Editing a nanobody against a putative oxidoreductase

The target, a putative oxidoreductase or one domain of it: MKTSQNTVLITGGSAGIGFEIAKQLSAKNNHVIIIGRNQDRLDKAAAQLQNVTAIKADISNAEDVEALTAKVKKDFPQLNVVINNAGAASINDLLTTPNVFENAQTEMFTNYISVIRLNEKLLPVLQQQSEAAIVNVSSIVAFLPGKQTATYSATKAALHSYTISLRAALEDTKIKVFELMPPLVDTEFSAEIGGHNGIPASQVADEFVAGFETDNFEIRVGGTEPFYRLFLSNPDEALKALHQR

The starting nanobody, numbered sequentially like the target: QVQLQESGGGLVQAGGSLRLSCAASERTSRFPLMGWFRQGPGKEREFAAAISRSGRSTYYADSVKGRFTISRDNDKNTVYLQMNSLKPDDTAVYYCAAQGVVIIDSYDEEEDYQYWGQGTQVTVSS

A model of the two together, with the target as the first chain:
């Protein structure tokens, strides 16, 4: 996929992985639309970048998605890349934590269902482009689920399965479908689940851009790649190794 | 049913200090994020501070950074807000809040917090 002269929409683009991807792509002569729920954080993020538009929207809110996609169709008809990065997560001890069901509903809706809705709404715009991409940000936990993140891990497994099907469904189109699969990244959430060697979000962005340029449709960042290879050969050992921190 | 109870509010002179406490009816370790919001007279409720379950990550609004310190005591199921160098603009009702589900990279949006206390009044006189 070309890495310049794109118009790119990034959900969860004001911080973390989404911001670092926005930073690198905006520096490569792309127009980047960052989506977030907090206007002040969006404004601060946009002020650090060139060629950036910030739009406040909650992808889990149907009215926000309608307004967002209407604005995109009107103001950015050349949109050709969508990066689904926004997410929700909870920590659950399945034996003792109350409200796991409600946590799971929120996580699944944000991480999986909302992605489908946004892609569906934007697909007509992407189909008009000579070159286009959808990027879904999943995780190592899609195939090696975390003990304390069972419901979050399940959402990433669902997104992984959907992404494989989406890629197959769009193979005869000009729309490329990428999956970005980070390991534990050094963030406040990963620290809560014992991420000992969390990589910086900037490394995730670096490896994303490299894989995007070379049409690597499953971009397994850092430790995700060796764990995936171990998983293919010995899934029980891979899971044990991941749970040893 | 999760119940959050604030305490430690009151009247203090400018330049003074107060420590707010938030006691939870359940283990605080079940909440990936707990925090404090405040609502001043005639103002909208705004984010003040948040702390992760482990205490490893702390977040502050720009208006309180360097003056307020959020902390937690897991043995007491309590989160604290140490407020130093208080100003009249810090006068507000302070609310304790908790997230059961974290929106990743979001810590300061009140709609992301599922559990709320009743609030405690802090008044800073000039």
């Amino acid at each position: 996929m070309k890495t310049s002269q794109n118009t790119v929409l990034i959900t969860g683009g004001s911080a973390g992985i989404g911001f670092e991807i926005a930073k690198q792509l905006s520096a490569k002569n792309n127009h980047v639309i960052i989506i977030g729920r907090n206007q002040d954080r969006l404004d601060k993020a946009a002020a650090q970048l060139q060629n950036v538009t910030a739009i406040k929207a909650d992808i889990s809110n149907a009215e926000d998605v309608e307004a967002l996609t209407a604005k995109v169709k009107k103001d950015f008809p050349q949109l050709n890349v969508v990066i689904n990065n926004a997410g929700a997560a909870s920590i659950n001890d399945l034996l003792t934590t109350p409200n796991v069901f409600e946590n799971a509903q929120t996580e699944m809706f944000t991480n999986y269902i909302s992605v489908i809705r946004l892609n569906e709404k934007l697909l007509p715009v992407l189909q008009q482009q000579s070159e286009a991409a959808i990027v879904n940000v999943s995780s190592i936990v899609a195939f090696l689920p975390g003990k304390q993140t069972a419901t979050y891990s399940a959402t990433k497994a669902a997104l992984h399965s959907y992404t494989i099907s989406l890629r197959a469904a769009l193979e005869d189109t000009k729309i490329k479908v990428f999956e970005l699969m980070p390991p534990l990244v050094d963030t406040e959430f990963s620290a809560e689940i014992g991420g000992h060697n969390g990589i910086p979000a900037s490394q995730v962005a670096d490896e994303f851009v490299a894989g995007f340029e070379t049409d690597n449709f499953e971009i397994r960042v850092g430790g995700t790649e060796p764990f995936y290879r171990l998983f293919l050969s010995n899934p029980d050992e891979a899971l044990k190794a991941l749970h040893q921190r | 049913q999760v119940q959050l109870q604030e305490s430690g509010g009151g009247l203090v002179q400018a330049g003074g200090s107060l420590r707010l406490s938030c006691a939870a009816s359940e283990r605080t370790s079940r909440f990936p994020l707990m925090g404090w919001f405040r609502q001043g007279p005639g103002k909208e409720r705004e984010f003040a501070a948040a702390i992760s379950r482990s205490g490893r990550s702390t977040y502050y609004a720009d208006s309180v950074k360097g003056r307020f310190t959020i902390s937690r005591d897991n043995d007491k199921n309590t989160v604290y807000l140490q407020m130093n160098s208080l100003k009249p603009d810090d006068t507000a009702v302070y609310y304790c809040a908790a997230q059961g589900v974290v929106i990743i990279d979001s810590y300061d949006e009140e709609e992301d917090y599922q559990y709320w206390g009743q609030g405690t009044q802090v008044t800073v006189s000039s």

Every structure and binding outcome here comes from prediction, and none from measurement.

1. Q: In the binder's CDR3, I103 rests against target R37 and A88, while E109 hydrogen-bonds to target N38. What do I103Q and E109L do to the starting design?
A: Predicted affinity increases, and this design becomes the reference. Q103 keeps the same neighbors, and L109 lies against target R37 and N38. Leucine may suit the hydrocarbon stretch of the arginine, though either edit could be responsible.

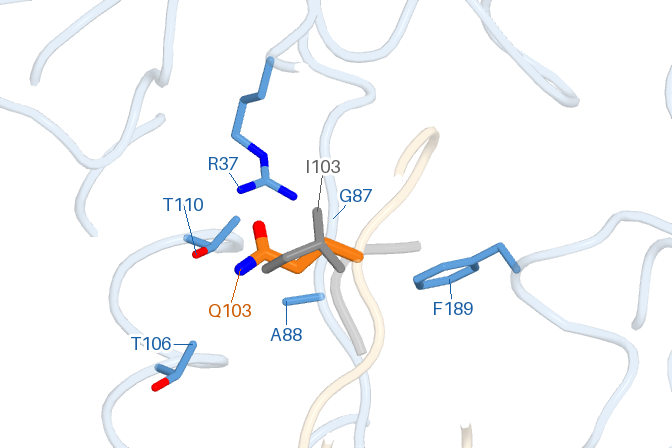
Binder edit I103Q near target R37, G87 and A88, with the old side chain gray, the new one orange and target residues blue. In every panel, a dashed line is a polar contact in that particular model; a bond that most other predictions lack is treated as absent in the text.

2. Q: Binder Y59, in CDR2, leans on target E188. Binder I104, in CDR3, touches target G12, A86 and F189 and bonds backbone to backbone with G87. What about Y59F with I104L?
A: The design scores about level with the reference, which stays. F59 still meets target E188, and L104 retains target F189 and the G87 bond. These similar side chains apparently do much the same jobs.

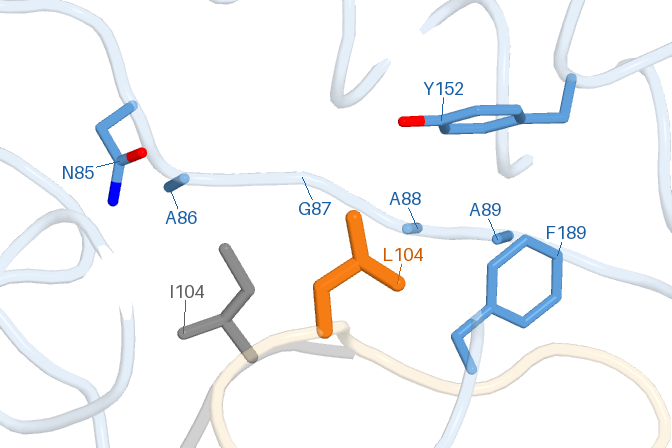
Binder edit I104L near target A86, G87 and F189.

3. Q: Binder I104 has those same contacts, and D112 in CDR3 forms a salt bridge with target R37. How do I104E and D112V fare?
A: The pair is strongly disfavored by the calculation and is dropped. The model cannot place this binder reliably, so there are no new contacts to read. Burying a charge at 104 could be costly, as could leaving target R37 facing a valine that cannot hydrogen-bond to it.

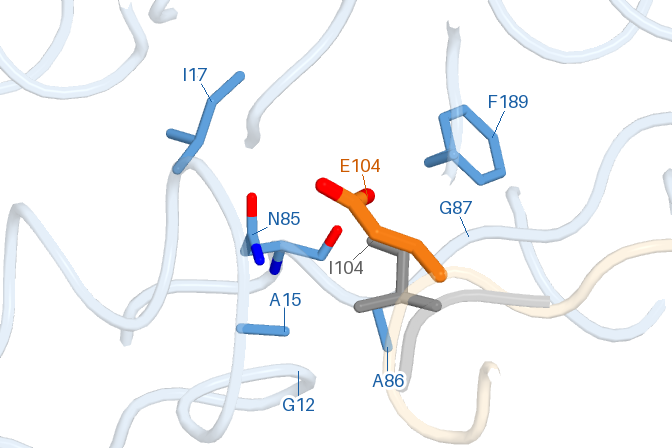
Binder edit I104E with target G12, A86, G87 and F189.

4. Q: In the binder's CDR3, D105 hydrogen-bonds to target S14, and D108 to target N38. What follows from D105P and D108G?
A: Predicted affinity decreases sharply, so the reference stands. No trustworthy complex emerges. Both side-chain bonds become impossible, and proline's rigidity together with glycine's flexibility may distort the loop.

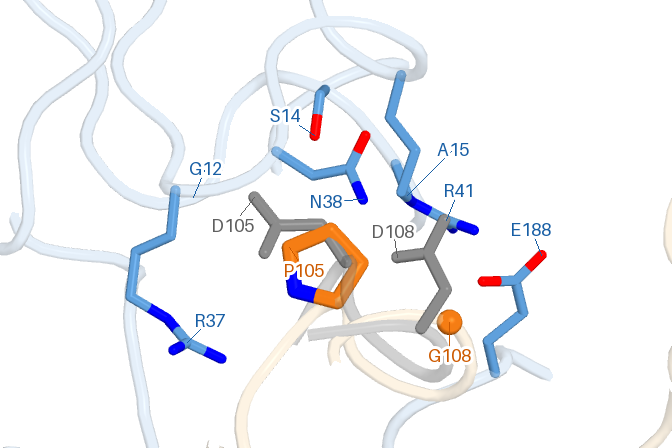
Binder edits D105P and D108G near target S14, N38 and R41.

5. Q: Binder R30, in CDR1, only grazes target I91 and T97, while S54, in CDR2, hydrogen-bonds to target E192 through backbone and side chain. What happens with R30S and S54D?
A: The modelled interaction gets stronger, and both edits enter the reference. S30 remains peripheral, and D54 merely brushes target A191. Several CDR2 bonds to target E192 vanish, while binder R53 gains a bond to target Q148, V102 reaches target E192, and the I104 backbone bonds to target R37. The edited residues' own contacts do not explain the gain.

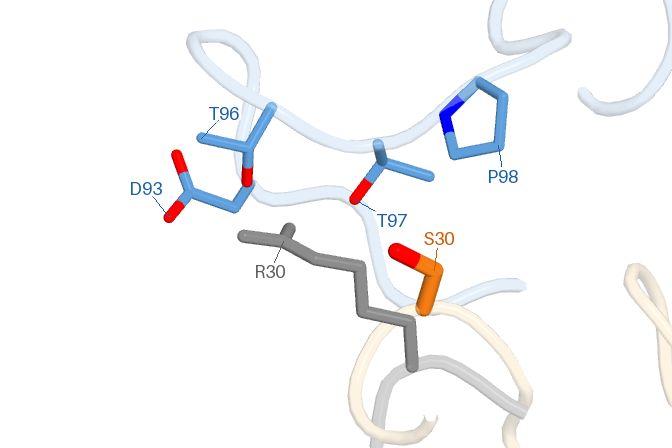
Binder edit R30S near target D93, T96, T97 and P98.

6. Q: Binder Q103 lies against target R37 and A88. Binder I104 touches target G12, A86 and F189, with its backbone bonded to R37. Where do Q103L and I104T leave us?
A: This design scores below the reference and is set aside. L103 keeps the same neighbors. T104 hydrogen-bonds to the target G87 backbone but loses F189, and binder D105 and Y107 lose contacts with target R41. Threonine may be too short for this site, although Q103L could also contribute.

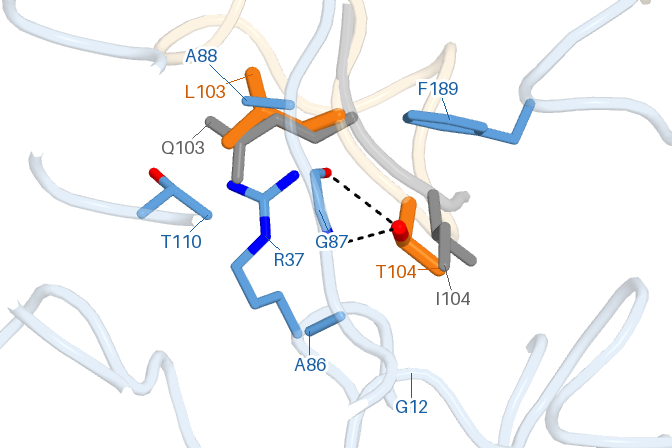
Binder edits I104T and Q103L with target R37, G87, A88 and F189.

7. Q: Binder D105 hydrogen-bonds to target S14 and forms a salt bridge with R41, but sits near the like-charged E188. Binder D108 hydrogen-bonds to target N38. What do D105A and D108N do?
A: Predicted affinity is essentially unchanged, and the reference is retained. A105 touches target R41 and bonds to N38 through its backbone, while N108 preserves its own bond to N38. Relief from repulsion may offset the lost attractions, and neither negative charge appears essential.

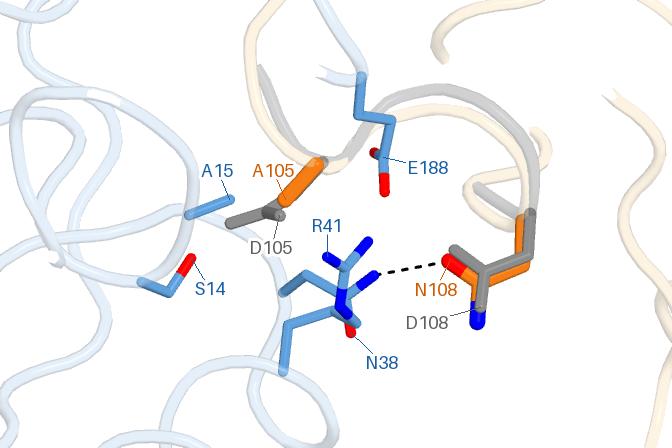
Binder edits D105A and D108N near target S14, N38, R41 and E188.

8. Q: Binder D112 pairs with the charge of target R37, and Y115, also in CDR3, hydrogen-bonds to target N99. What is the effect of D112S and Y115M?
A: By the model, this design is far less likely to bind, and it is discarded. Its placement on the target is too uncertain to interpret. Serine may not reach target R37, and methionine lacks tyrosine's hydroxyl, but the two effects cannot be separated.

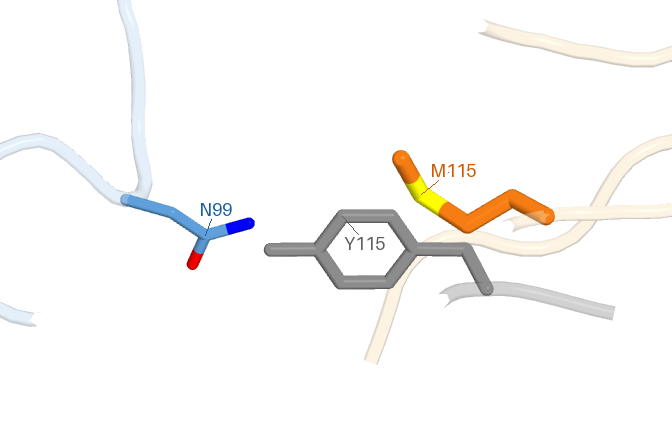
Binder edit Y115M with target N99.

9. Q: Binder P32, in CDR1, sits against target E192, and S57, in CDR2, lightly touches target A191 and H196. How does the design respond to P32K and S57Y?
A: The modelled interaction gets weaker, so neither edit is kept. K32 lies along target S90, I91 and E192 and bonds to the I91 backbone, while Y57 covers target T187, E188 and A191. Elsewhere some contacts form and others break, including binder E26 with target P98 and binder R53 with target Q148. Larger side chains may displace the loops, or proline may help shape CDR1.

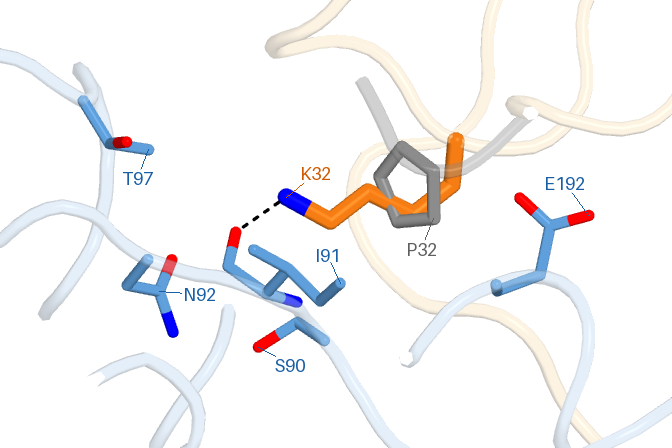
Binder edit P32K near target S90, I91 and E192.

10. Q: Binder R53, in CDR2, touches target I91 and hydrogen-bonds to Q148. In CDR3, G100 skims target A89, S90 and N103, and Q114 has no lasting contact. What comes of R53S, G100S and Q114K?
A: The calculation favors this combination, which becomes the reference. S53 hydrogen-bonds to the target E192 backbone, S100 bonds to target N103, and K114 just reaches target N99 and E102. Binder P32 now meets target I91. Small hydroxyl side chains plausibly supply bonds without crowding, though no edit is tested alone.

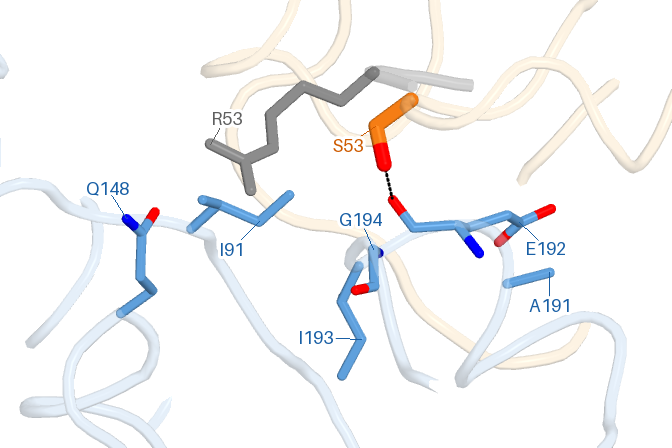
Binder edit R53S near target I91, Q148 and E192.

11. Q: Binder S100 hydrogen-bonds to target N103. Binder V102, in CDR3, touches target F189 and bonds backbone to backbone with A89. How do S100Y and V102F compare?
A: Predicted affinity decreases, and the reference holds. F102 keeps both interactions, but Y100 gives up the bond and rests on target N99. Binder E26, P32 and L33 lose contacts with target P98, I91 and E192, respectively, suggesting that the added rings push CDR1 away.

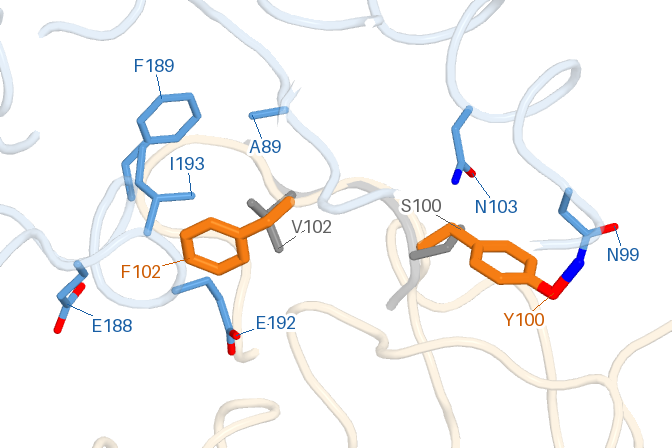
Binder edits V102F and S100Y with target A89, N99, N103 and F189.

12. Q: Binder I104 nestles against target G12 and F189, and D112 forms its salt bridge with target R37. What results from I104Q and D112N?
A: The design scores above the reference and replaces it. Q104 lies against target G12 and A15 and hydrogen-bonds to their backbones, while N112 hydrogen-bonds to target R37. Glutamine can donate bonds to this glycine-rich loop, which the charged glutamate of trial 3 cannot. Asparagine seems to preserve a link that valine and serine may lose. The credit cannot be divided.

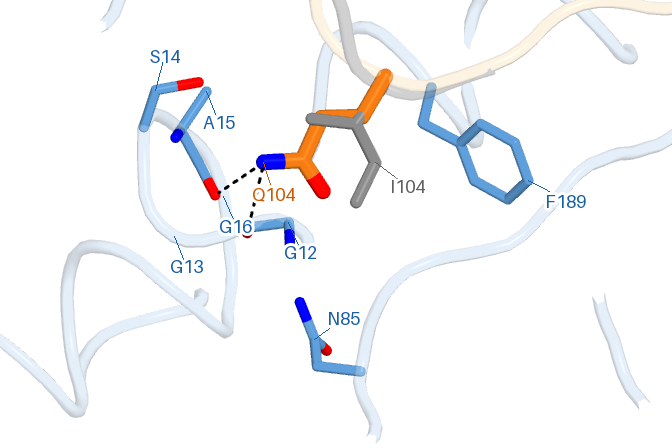
Binder edit I104Q beside target G12, S14, A15 and F189.

13. Q: Binder Y59 touches target E188 and now hydrogen-bonds to E192. Binder D105 bonds to target S14 and N38, touches R41 and remains close to E188. What do Y59K and D105W bring?
A: The modelled interaction gets much weaker, and the edits are dropped. K59 forms a salt bridge with target E188, and W105 spreads over target S14, A15 and R41. However, binder Q104 loses its bonds to target G12 and A15, and binder D54 its bond to target H196. Tryptophan's bulk may dislodge Q104, though Y59K could share the cost.

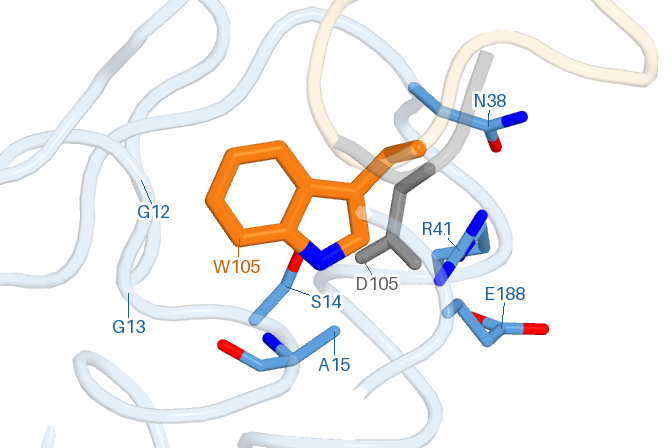
Binder edit D105W with target S14, A15, R41 and E188.

14. Q: Binder L33, in CDR1, lies against target E192, and R56, in CDR2, against target H196. What happens with L33M and R56Y?
A: This pair scores far below the reference, which is unchanged. Y56 still meets target H196, but M33 makes no lasting contact, and binder Y59 loses its bond to target E192. A disturbed fit around that glutamate may contribute, but these modest changes do not fully explain so large a drop.

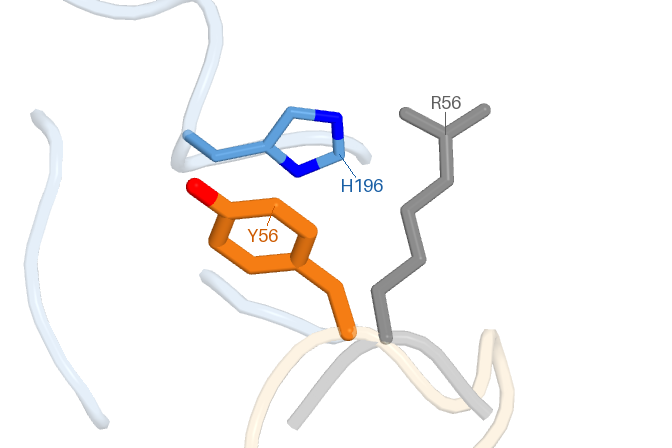
Binder edit R56Y beside target H196.

The best design comes from trial 12, with predicted affinity far above the start and a confidently modelled interface. It carries R30S, R53S, S54D, G100S, I103Q, I104Q, E109L, D112N and Q114K.

Its sequence: QVQLQESGGGLVQAGGSLRLSCAASERTSSFPLMGWFRQGPGKEREFAAAISSDGRSTYYADSVKGRFTISRDNDKNTVYLQMNSLKPDDTAVYYCAAQSVVQQDSYDLEENYKYWGQGTQVTVSS

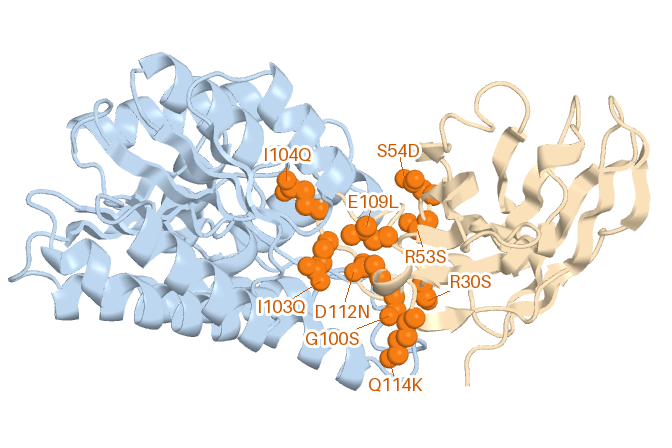
The whole final complex, with the target pale blue, the binder pale orange and side chains that differ from the start shown as orange spheres.

What does this target want from a binder? The predictions favor an interface carried mainly by CDR3, although every preference comes from combined edits. Binder S100 offers a small hydroxyl to target N103, while V101 and V102 lie along the target's A88–A89 loop, with V102 bonding to its backbone. At binder 104, the favored choice is a neutral amide that reaches the backbone of target G12 and A15. Around target R37, the model favors glutamine at binder 103, leucine at 109 and a hydrogen-bond acceptor at 112, which need not be charged. Binder D105, Y107 and D108 engage target N38 and R41, with alanine at 105 and asparagine at 108 tolerated together.

In the other loops, the predictions favor small residues at binder 30 and 53, with P32 retained against target I91, L33 and Y59 at target E192, and D54 and R56 at target H196. They disfavor combinations that put a negative charge or short threonine at binder 104, proline or tryptophan at 105, valine or serine at 112, or large side chains at 32 and 57 or at 100 and 102.